User: The target is a DUF1667 domain-containing protein from Thermoplasmata: MMLRGKMKIYKTCIQCPLGCRIVVKKEGKKILEIKGNDCTIGERYVIQEITNPERVITTTVFVKGGEIPLLPVRSEKPIPKNLVKEAIKELSTIVLNAPIKCGEVVYKNIAGTGINIISCRDLHKYHST

The starting minibinder is: GPPYEFTEEEIAEIRKAARELLKKGENLVFIELGDIEVTVRVVKQEGKDPIAAVLAYKNGNEIDEDPQIIEVN

In silico complex, binder last:
């Protein structure tokens, strides 16, 4: 639908097993209508996603001495979406040393948020023998 | 859950982003592909074509814990 400033978006609520398909009509930052939710949890999810989206960062970090040169990592908590590009840039230059344990903090205070980045898996040292 | 299945269009956009990283001498970028978002890490390989290690978000939540490997070329 191509009206000036108005748009219609579709979201699937993932907060409960019902998986409500939610349709939102909005004009800029103003939410005009929310349909398809069966509960207030779905409504709150959609409002937050439109007005103040957050993301758990999931990416990779370089590792020396490991069986593979990349380690999947994630933020301990969601961060504001508008900081994700800064956070990715910070992690792009980090090089860790194996071994690393799942859940280990590998980088502190991502993008100035006070939130840490943790390892998603064990990564063992590479042994050529 | 099961790994996210990228469409042909999504793979093409990932490859384009990976090639731009190579041109700039960079190795990691965040991009949006419709209703998913991805981080793309380019890894150069000695004697081989580079690869892209890709992790995805959907609807604001991560969907894969392990990177998927996509050949850049």
């Amino acid at each position: 639908m191509m009206l000036r400033g108005k748009m219609k978006i579709y979201k699937t609520c993932i907060q409960c097993p019902l998986g409500c398909r939610i349709v939102v009509k909005k004009e800029g930052k103003k939410i005009l209508e929310i349909k398809g939710n069966d509960c207030t949890i779905g409504e709150r999810y959609v409002i937050q996603e439109i007005t103040n989206p957050e993301r758990v960062i999931t990416t990779t970090v370089f590792v020396k001495g490991g069986e593979i040169p990349l380690l999947p990592v994630r933020s301990e908590k969601p961060i504001p979406k508008n900081l994700v590009k800064e956070a990715i840039k910070e992690l792009s230059t980090i090089v860790l040393n194996a071994p690393i344990k799942c859940g280990e903090v590998v980088y502190k205070n991502i993008a100035g948020t006070g939130i840490n980045i943790i390892s998603c898996r064990d990564l063992h040292k590479y042994h050529s023998t | 859950g099961p790994p996210y299945e990228f469409t042909e269009e999504e793979i093409a956009e990932i490859r384009k982003a990976a090639r731009e990283l190579l041109k700039k001498g960079e190795n990691l970028v965040f991009i949006e592909l419709g209703d998913i978002e991805v981080t793309v890490r380019v890894v150069k390989q000695e004697g081989k074509d580079p690869i892209a290690a890709v992790l995805a978000y959907k609807n604001g939540n991560e969907i894969d814990e392990d990177p998927q490997i996509i050949e850049v070329n």

Every structure discussed here, and every gain, loss or neutral effect, is a computational estimate rather than a measurement.

Describe the change in predicted affinity resulting from the binder substitutions K23D/D64E/D66S.

Reply: Predicted affinity falls, so the starting sequence remains the working design. Binder Ser66 loses the salt bridge that Asp66 makes with target Arg121, while Asp23 and Glu64 find no lasting partner. The binder also shifts, breaking salt bridges from its Glu32 and Glu37 to target Lys81 and Arg55, respectively. The lost charge pairing probably outweighs the contacts gained elsewhere.

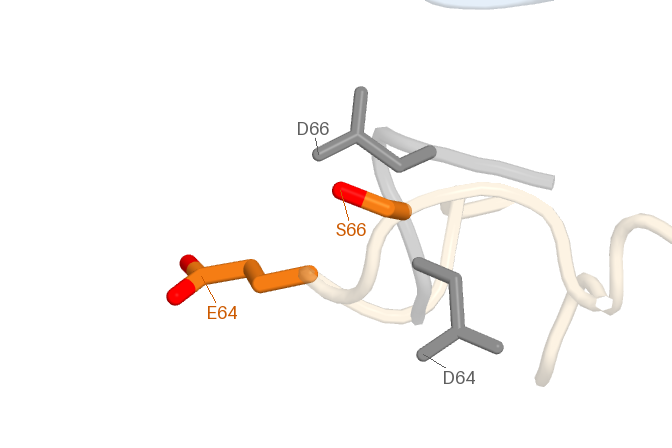
D66S and D64E appear with the old binder laid onto the new pose, old side chains gray and new ones orange; target residues, blue in other close-ups, are too distant to draw. In every panel, a dashed line is a polar contact in that particular model; the text goes by what most predictions agree on, which may be fewer bonds.

User: Is predicted binding lower or higher after G1P/F30Y/Q45I?

Reply: Higher, and this becomes the working design. Tyr30, on the binder's first strand, keeps phenylalanine's contact with Val84 on a target helix and also reaches neighboring Lys85. A ring with a polar tip may suit this partly hydrophobic, partly charged surface. Binder positions 1 and 45 make no stable contact, though their contribution cannot be excluded.

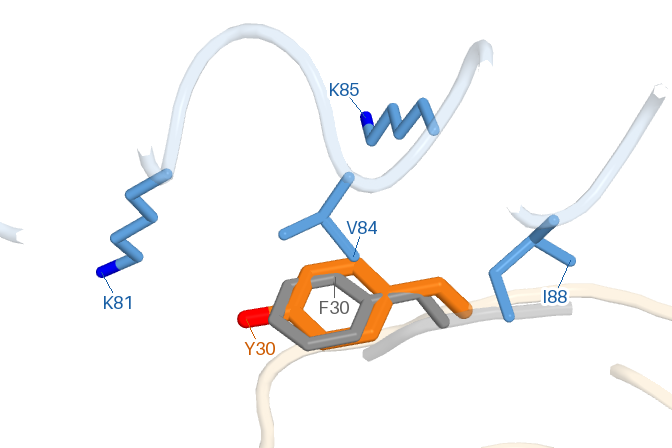
F30Y is shown with target Lys81, Val84, Lys85 and Ile88.

User: Can you tell me whether N27H/Y30A/E32A/E65Q damages the interface?

Reply: Yes, predicted binding suffers greatly, and the binder cannot be placed reliably. In the working design, binder Asn27 meets target Phe62, Tyr30 lies against target Val84 and Lys85, and Glu32 pairs with target Lys81. The alanines remove both a ring and a charge facing that helix, a plausible cause.

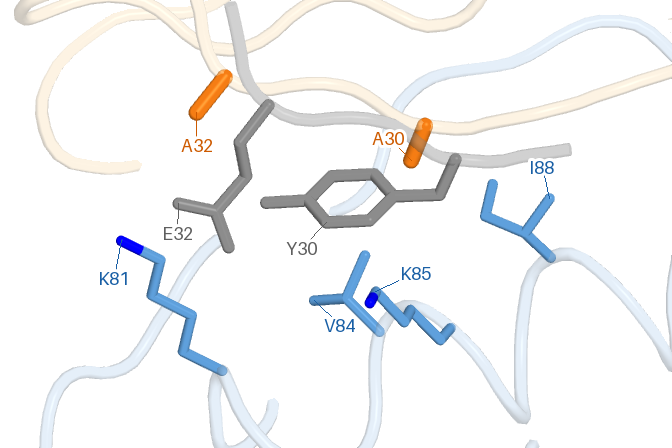
Y30A and E32A are shown with target Lys81, Val84, Lys85 and Ile88.

User: Describe what A12S/N61V does to predicted affinity.

Reply: Predicted affinity rises, and both substitutions join the working design. Binder loop residue 61 touches target Ile14 before and after, but valine is presumably a better partner than polar asparagine for that hydrophobic side chain. Ser12, in the binder's helix, has no persistent target contact, and binder Glu62 gives up a hydrogen bond to target Thr58.

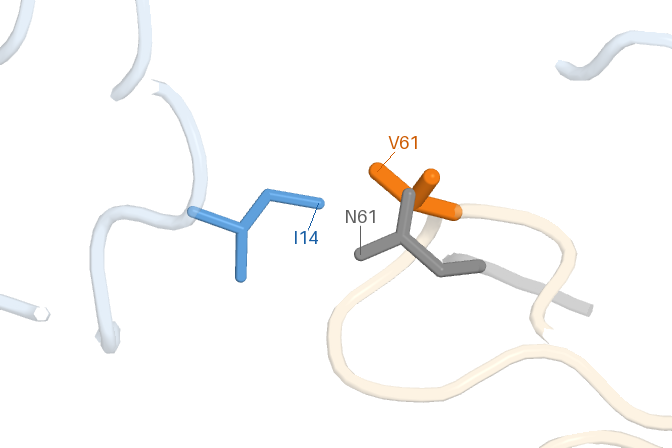
N61V is shown beside target Ile14.

User: Is modelled binding lower or higher after V29Y/R41L/Y57D?

Reply: Much lower, with no dependable bound structure. Binder Arg41, on the second strand, normally hydrogen-bonds to target Thr60 and the backbone of Leu91 and Ser92, which leucine's side chain cannot do. On the third strand, binder Tyr57 rests against target Arg55 and Val56 and bonds to the nearby backbone. Aspartate is probably too short to replace it, though no substitution is isolated here.

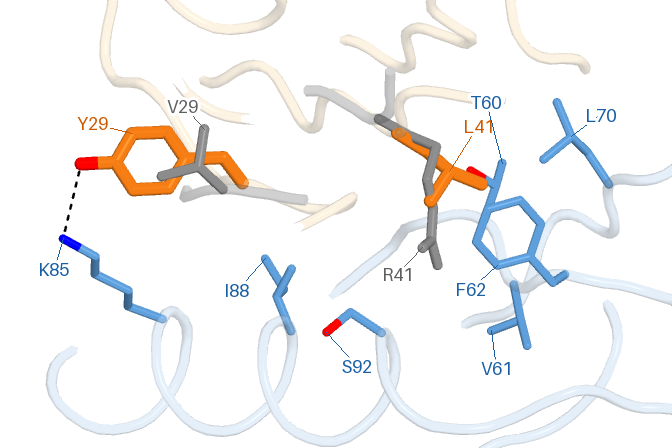
R41L and V29Y are shown with target Thr60, Phe62, Leu70, Ile88 and Ser92.

User: Does L28F/V43L/N59I/D66W damage the interface?

Reply: Yes, binding is expected to suffer badly, and the binder's placement becomes uncertain. Binder Leu28 sits against target Ile88 and Ser92, where phenylalanine may fit less well, and Trp66 cannot form the salt bridge to target Arg121. The other substitutions alter binder residues that meet target Leu70 and Tyr45, so the cause may be shared.

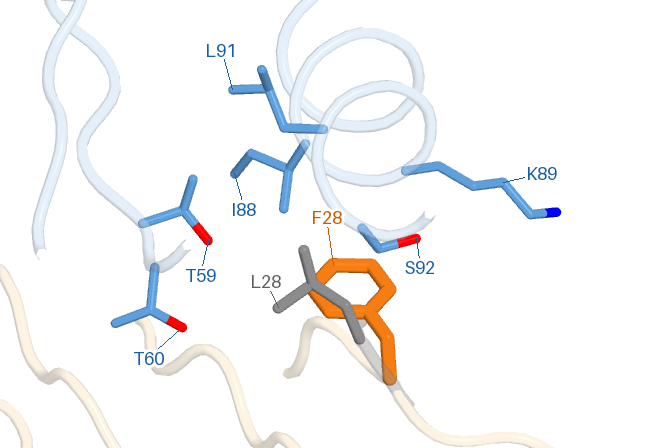
L28F is shown with target Thr59, Ile88, Leu91 and Ser92.

User: How does predicted affinity change with V61N/E65M/D66I?

Reply: It falls. Binder Met65 gains a contact with target Cys120, but Ile66 forfeits the pairing with target Arg121, and Asn61 only grazes target Ile14. Binder Arg41 and Tyr57 also lose some bonding to the target backbone. The new contacts apparently fail to compensate.

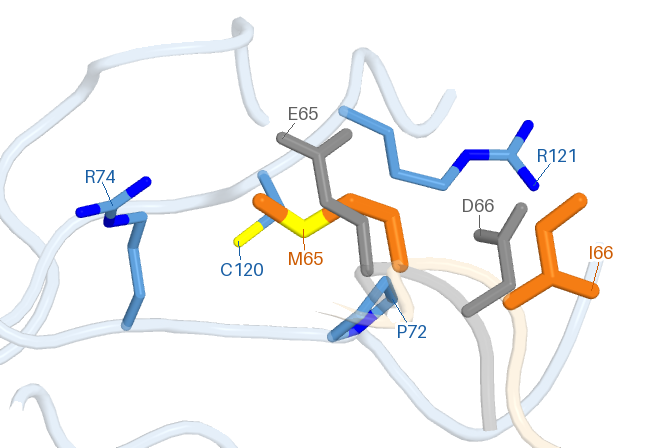
E65M and D66I are shown with target Pro72, Arg74, Cys120 and Arg121.

User: Is predicted binding lower or higher after R41Y/V61I?

Reply: Neither; it is essentially the same, and the working design stays. Binder Tyr41 drops arginine's hydrogen bonds but lies against target Thr60, Phe62 and Leu70, suggesting that aromatic packing can stand in for them. Binder Ile61 meets target Ile14 just as valine does.

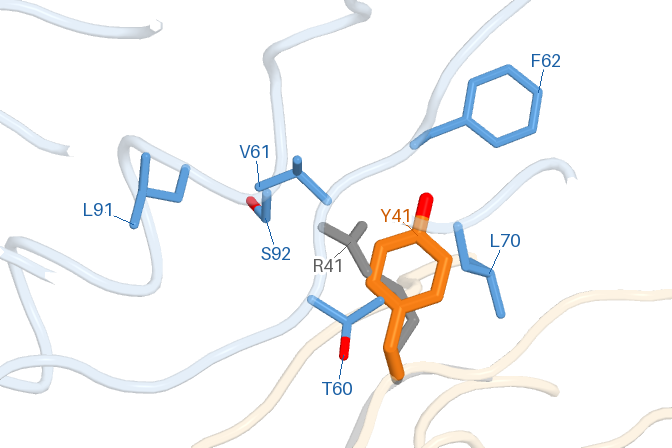
R41Y is shown with target Thr60, Phe62, Leu70, Leu91 and Ser92.

User: Would you be able to tell me whether E26M/R41N harms the interface?

Reply: No harm is predicted: binding likely holds, though neither substitution is carried forward. Binder Asn41 keeps the hydrogen bonds to target Thr60 while losing arginine's reach to Phe62, Leu70, Leu91 and Ser92. Binder residue 26 has no steady partner either way. Arginine's length and charge therefore seem dispensable here.

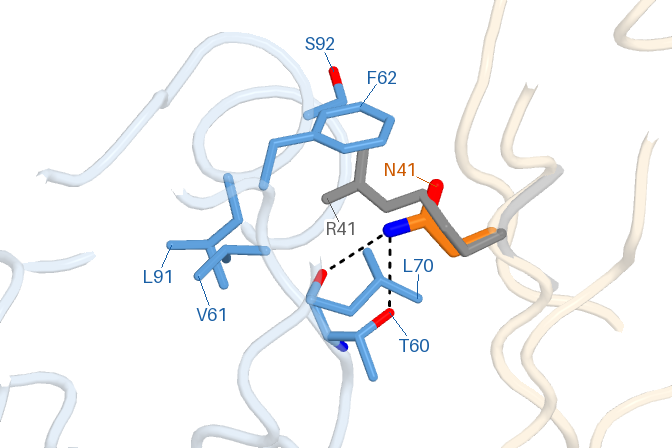
R41N is shown with target Thr60, Phe62, Leu70, Leu91 and Ser92.

User: Describe the change in predicted affinity from E26K/V61L/E62G/D66R.

Reply: Predicted affinity drops. Binder Leu61 still touches target Ile14, but replacing binder Glu62 and Asp66 removes their salt bridges to target Arg74 and Arg121. The loop also gains a positive charge, which probably suits this basic patch poorly, and binder Asn59 loses its backbone hydrogen bond to target Tyr45.

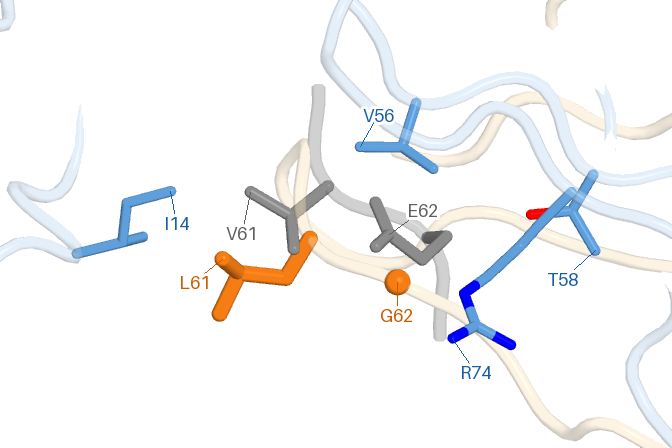
E62G and V61L are shown with target Ile14, Val56, Thr58 and Arg74.

User: Is computed binding lower or higher after V43L/D66T?

Reply: Lower. Binder Leu43 keeps valine's contact with target Leu70 and adds Phe62, while binder Thr66 trades the salt bridge with target Arg121 for a hydrogen bond. Since position 43 gains contact, the missing negative charge is the likelier cause: a neutral hydroxyl generally attracts arginine less than a carboxylate does.

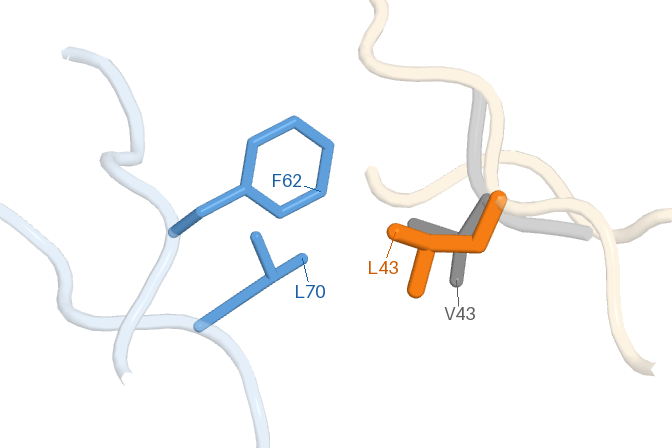
V43L is shown with target Phe62 and Leu70.

User: Can you tell me whether N27L/L28S/N59I/G60M damages the interface?

Reply: Yes, predicted binding suffers severely. Small, polar Ser28 on the binder only brushes target Ile88 and Ser92, which leucine covers. Binder Thr39, Arg41 and Tyr57 also lose hydrogen bonds. Binder Ile59 does settle against target Ile14, Tyr45 and Arg55, but that seems too little to offset the losses along the strands.

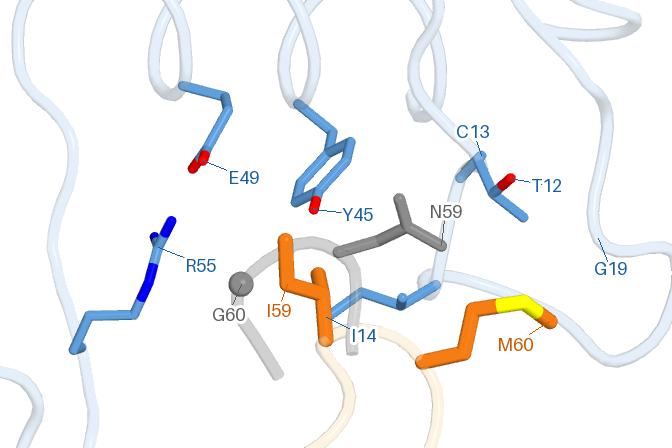
N59I and G60M are shown with target Ile14, Tyr45, Glu49 and Arg55.

User: What happens to predicted affinity with R41M/E62D/E65Y/P67V?

Reply: It falls steeply, leaving no trustworthy arrangement to inspect. Binder Met41 cannot reproduce arginine's hydrogen bonds, the shorter Asp62 may struggle to reach target Arg74, and replacing Pro67, which touches target Thr60, may loosen the binder's loop. Because position 41 tolerates other residues, methionine cannot simply be assumed responsible.

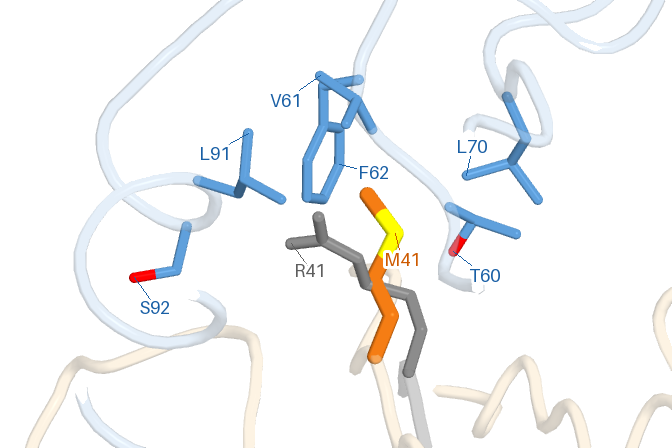
R41M is shown with target Thr60, Phe62, Leu70, Leu91 and Ser92.

User: Is predicted binding lower or higher after N27G/R41Y/Y57L/D66Q?

Reply: Far lower, and no convincing complex emerges. Binder Tyr41 is tolerated alongside V61I, which points toward the other substitutions or their combination. They remove the side chain touching target Phe62 from position 27, the ring and hydroxyl near target Val56 and Thr58, and the charge facing target Arg121.

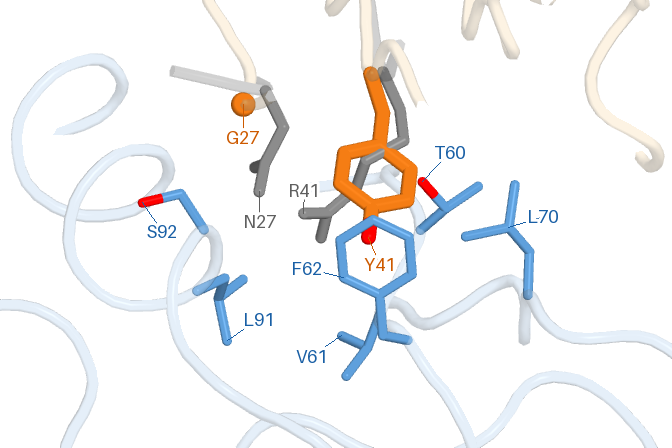
R41Y and N27G are laid onto the earlier design's pose, with target Thr60, Phe62, Leu70, Leu91 and Ser92.

User: Does L22K/V43Y/V54T/K58I damage the interface?

Reply: No, binding is predicted to benefit, and this becomes the working design. Binder Tyr43 spreads across target Phe62, Pro69 and Leu70, where valine reaches only Leu70, and a broad ring plausibly suits that hydrophobic patch. Binder Thr54 newly meets target Thr58 and Thr59, Ile58 skims target Ile14, and Lys22 has no lasting contact.

Elsewhere, binder Asp64 gains a salt bridge to target Arg121 and Tyr57 a hydrogen bond to target Tyr45, while binder Thr39 and Arg41 lose some bonding to the target backbone. No single substitution can take the credit.

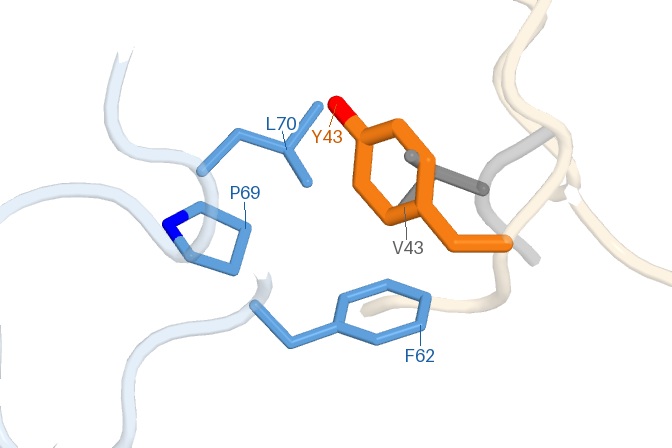
V43Y is shown with target Phe62, Pro69 and Leu70.

User: Describe the change in predicted affinity resulting from Y30E/V42W/V61M.

Reply: Predicted affinity falls sharply, and the binding geometry is unresolved. Binder Tyr30 now rests on target Val84 and Ile88, so glutamate would put a charge against hydrophobic side chains. Bulky Trp42 might also disturb the binder's second strand near target Phe62, and the effect of Met61 beside target Ile14 is unclear.

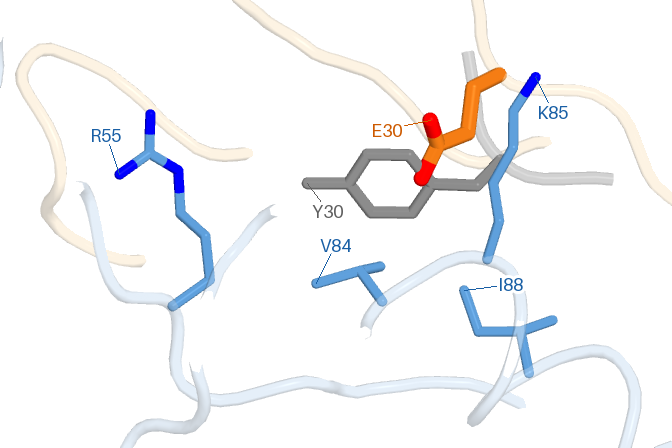
Y30E is shown with target Arg55, Val84, Lys85 and Ile88.

User: Is modelled binding lower or higher after L28F/T39F/E62H?

Reply: Much lower, even though both phenylalanines make broad contact. Binder Phe28 adds target Thr59 and Leu91, and Phe39 reaches target Ile57, Thr58, Val84 and Ile88. However, binder Thr39's hydrogen bond to target Thr59 disappears, as do salt bridges from binder Glu62 and Glu37 to target Arg74 and Lys81. Extra bulk appears to be a poor trade for these polar interactions.

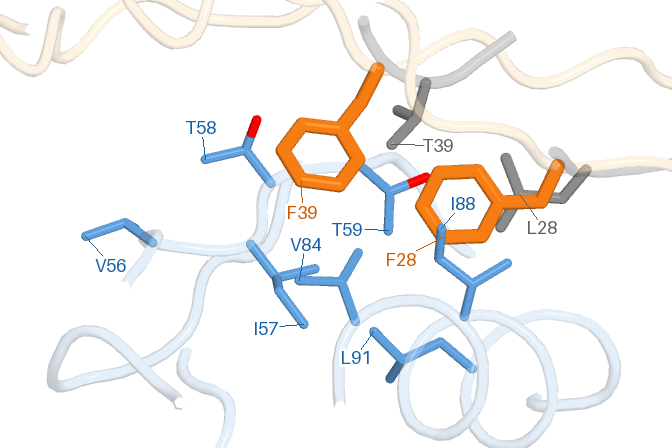
T39F and L28F are shown with target Ile57, Thr58, Thr59, Val84, Ile88 and Leu91.

User: Which design is best overall?

Reply: It is the working design carrying G1P/A12S/L22K/F30Y/V43Y/Q45I/V54T/K58I/N61V. It is predicted to bind far better than the start, and its interface is modelled with confidence.

Its sequence is: PPPYEFTEEEISEIRKAARELKKKGENLVYIELGDIEVTVRVYKIEGKDPIAATLAYINGVEIDEDPQIIEVN

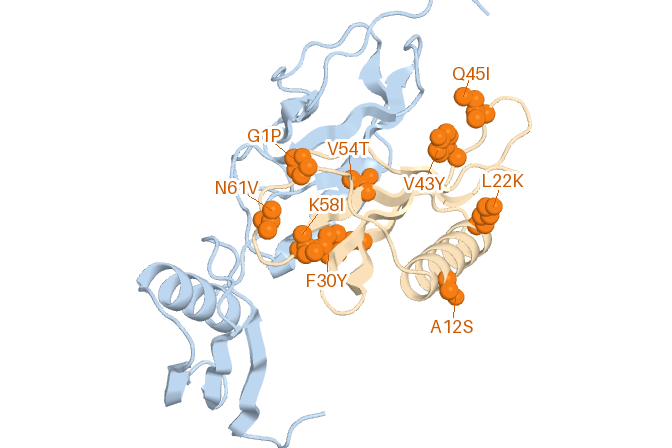
The whole final complex is shown with the target pale blue, the binder pale orange and side chains that differ from the start as orange spheres.

User: What does this target want from a binder?

Reply: The predictions favor well-fitted hydrophobic contacts bordered by acidic residues. On the binder's strands, that means Leu28 against target Ile88 and Ser92, an aromatic residue at 30 against target Val84 and Ile88, small threonines at 39 and 54 beside target Thr59, and Tyr57 at target Tyr45 and Arg55. In the loops, they favor Tyr43 over target Phe62, Pro69 and Leu70, and valine or isoleucine at 61 beside target Ile14. Binder position 41 is more permissive, accepting arginine, tyrosine or asparagine near target Thr60.

The favored acids are binder Glu32 and Glu37 for target Lys81, Glu37 also for target Arg55, Glu62 for target Arg74, and Asp64 and Asp66 for target Arg121. Every design that replaces Glu62 or Asp66 has weaker predicted binding.

The predictions disfavor removing those charges, stripping the ring from binder position 30 or 57, swapping Leu28 for serine or phenylalanine, and putting a bulky ring at 39. Because the substitutions come in groups, each of these preferences remains an inference.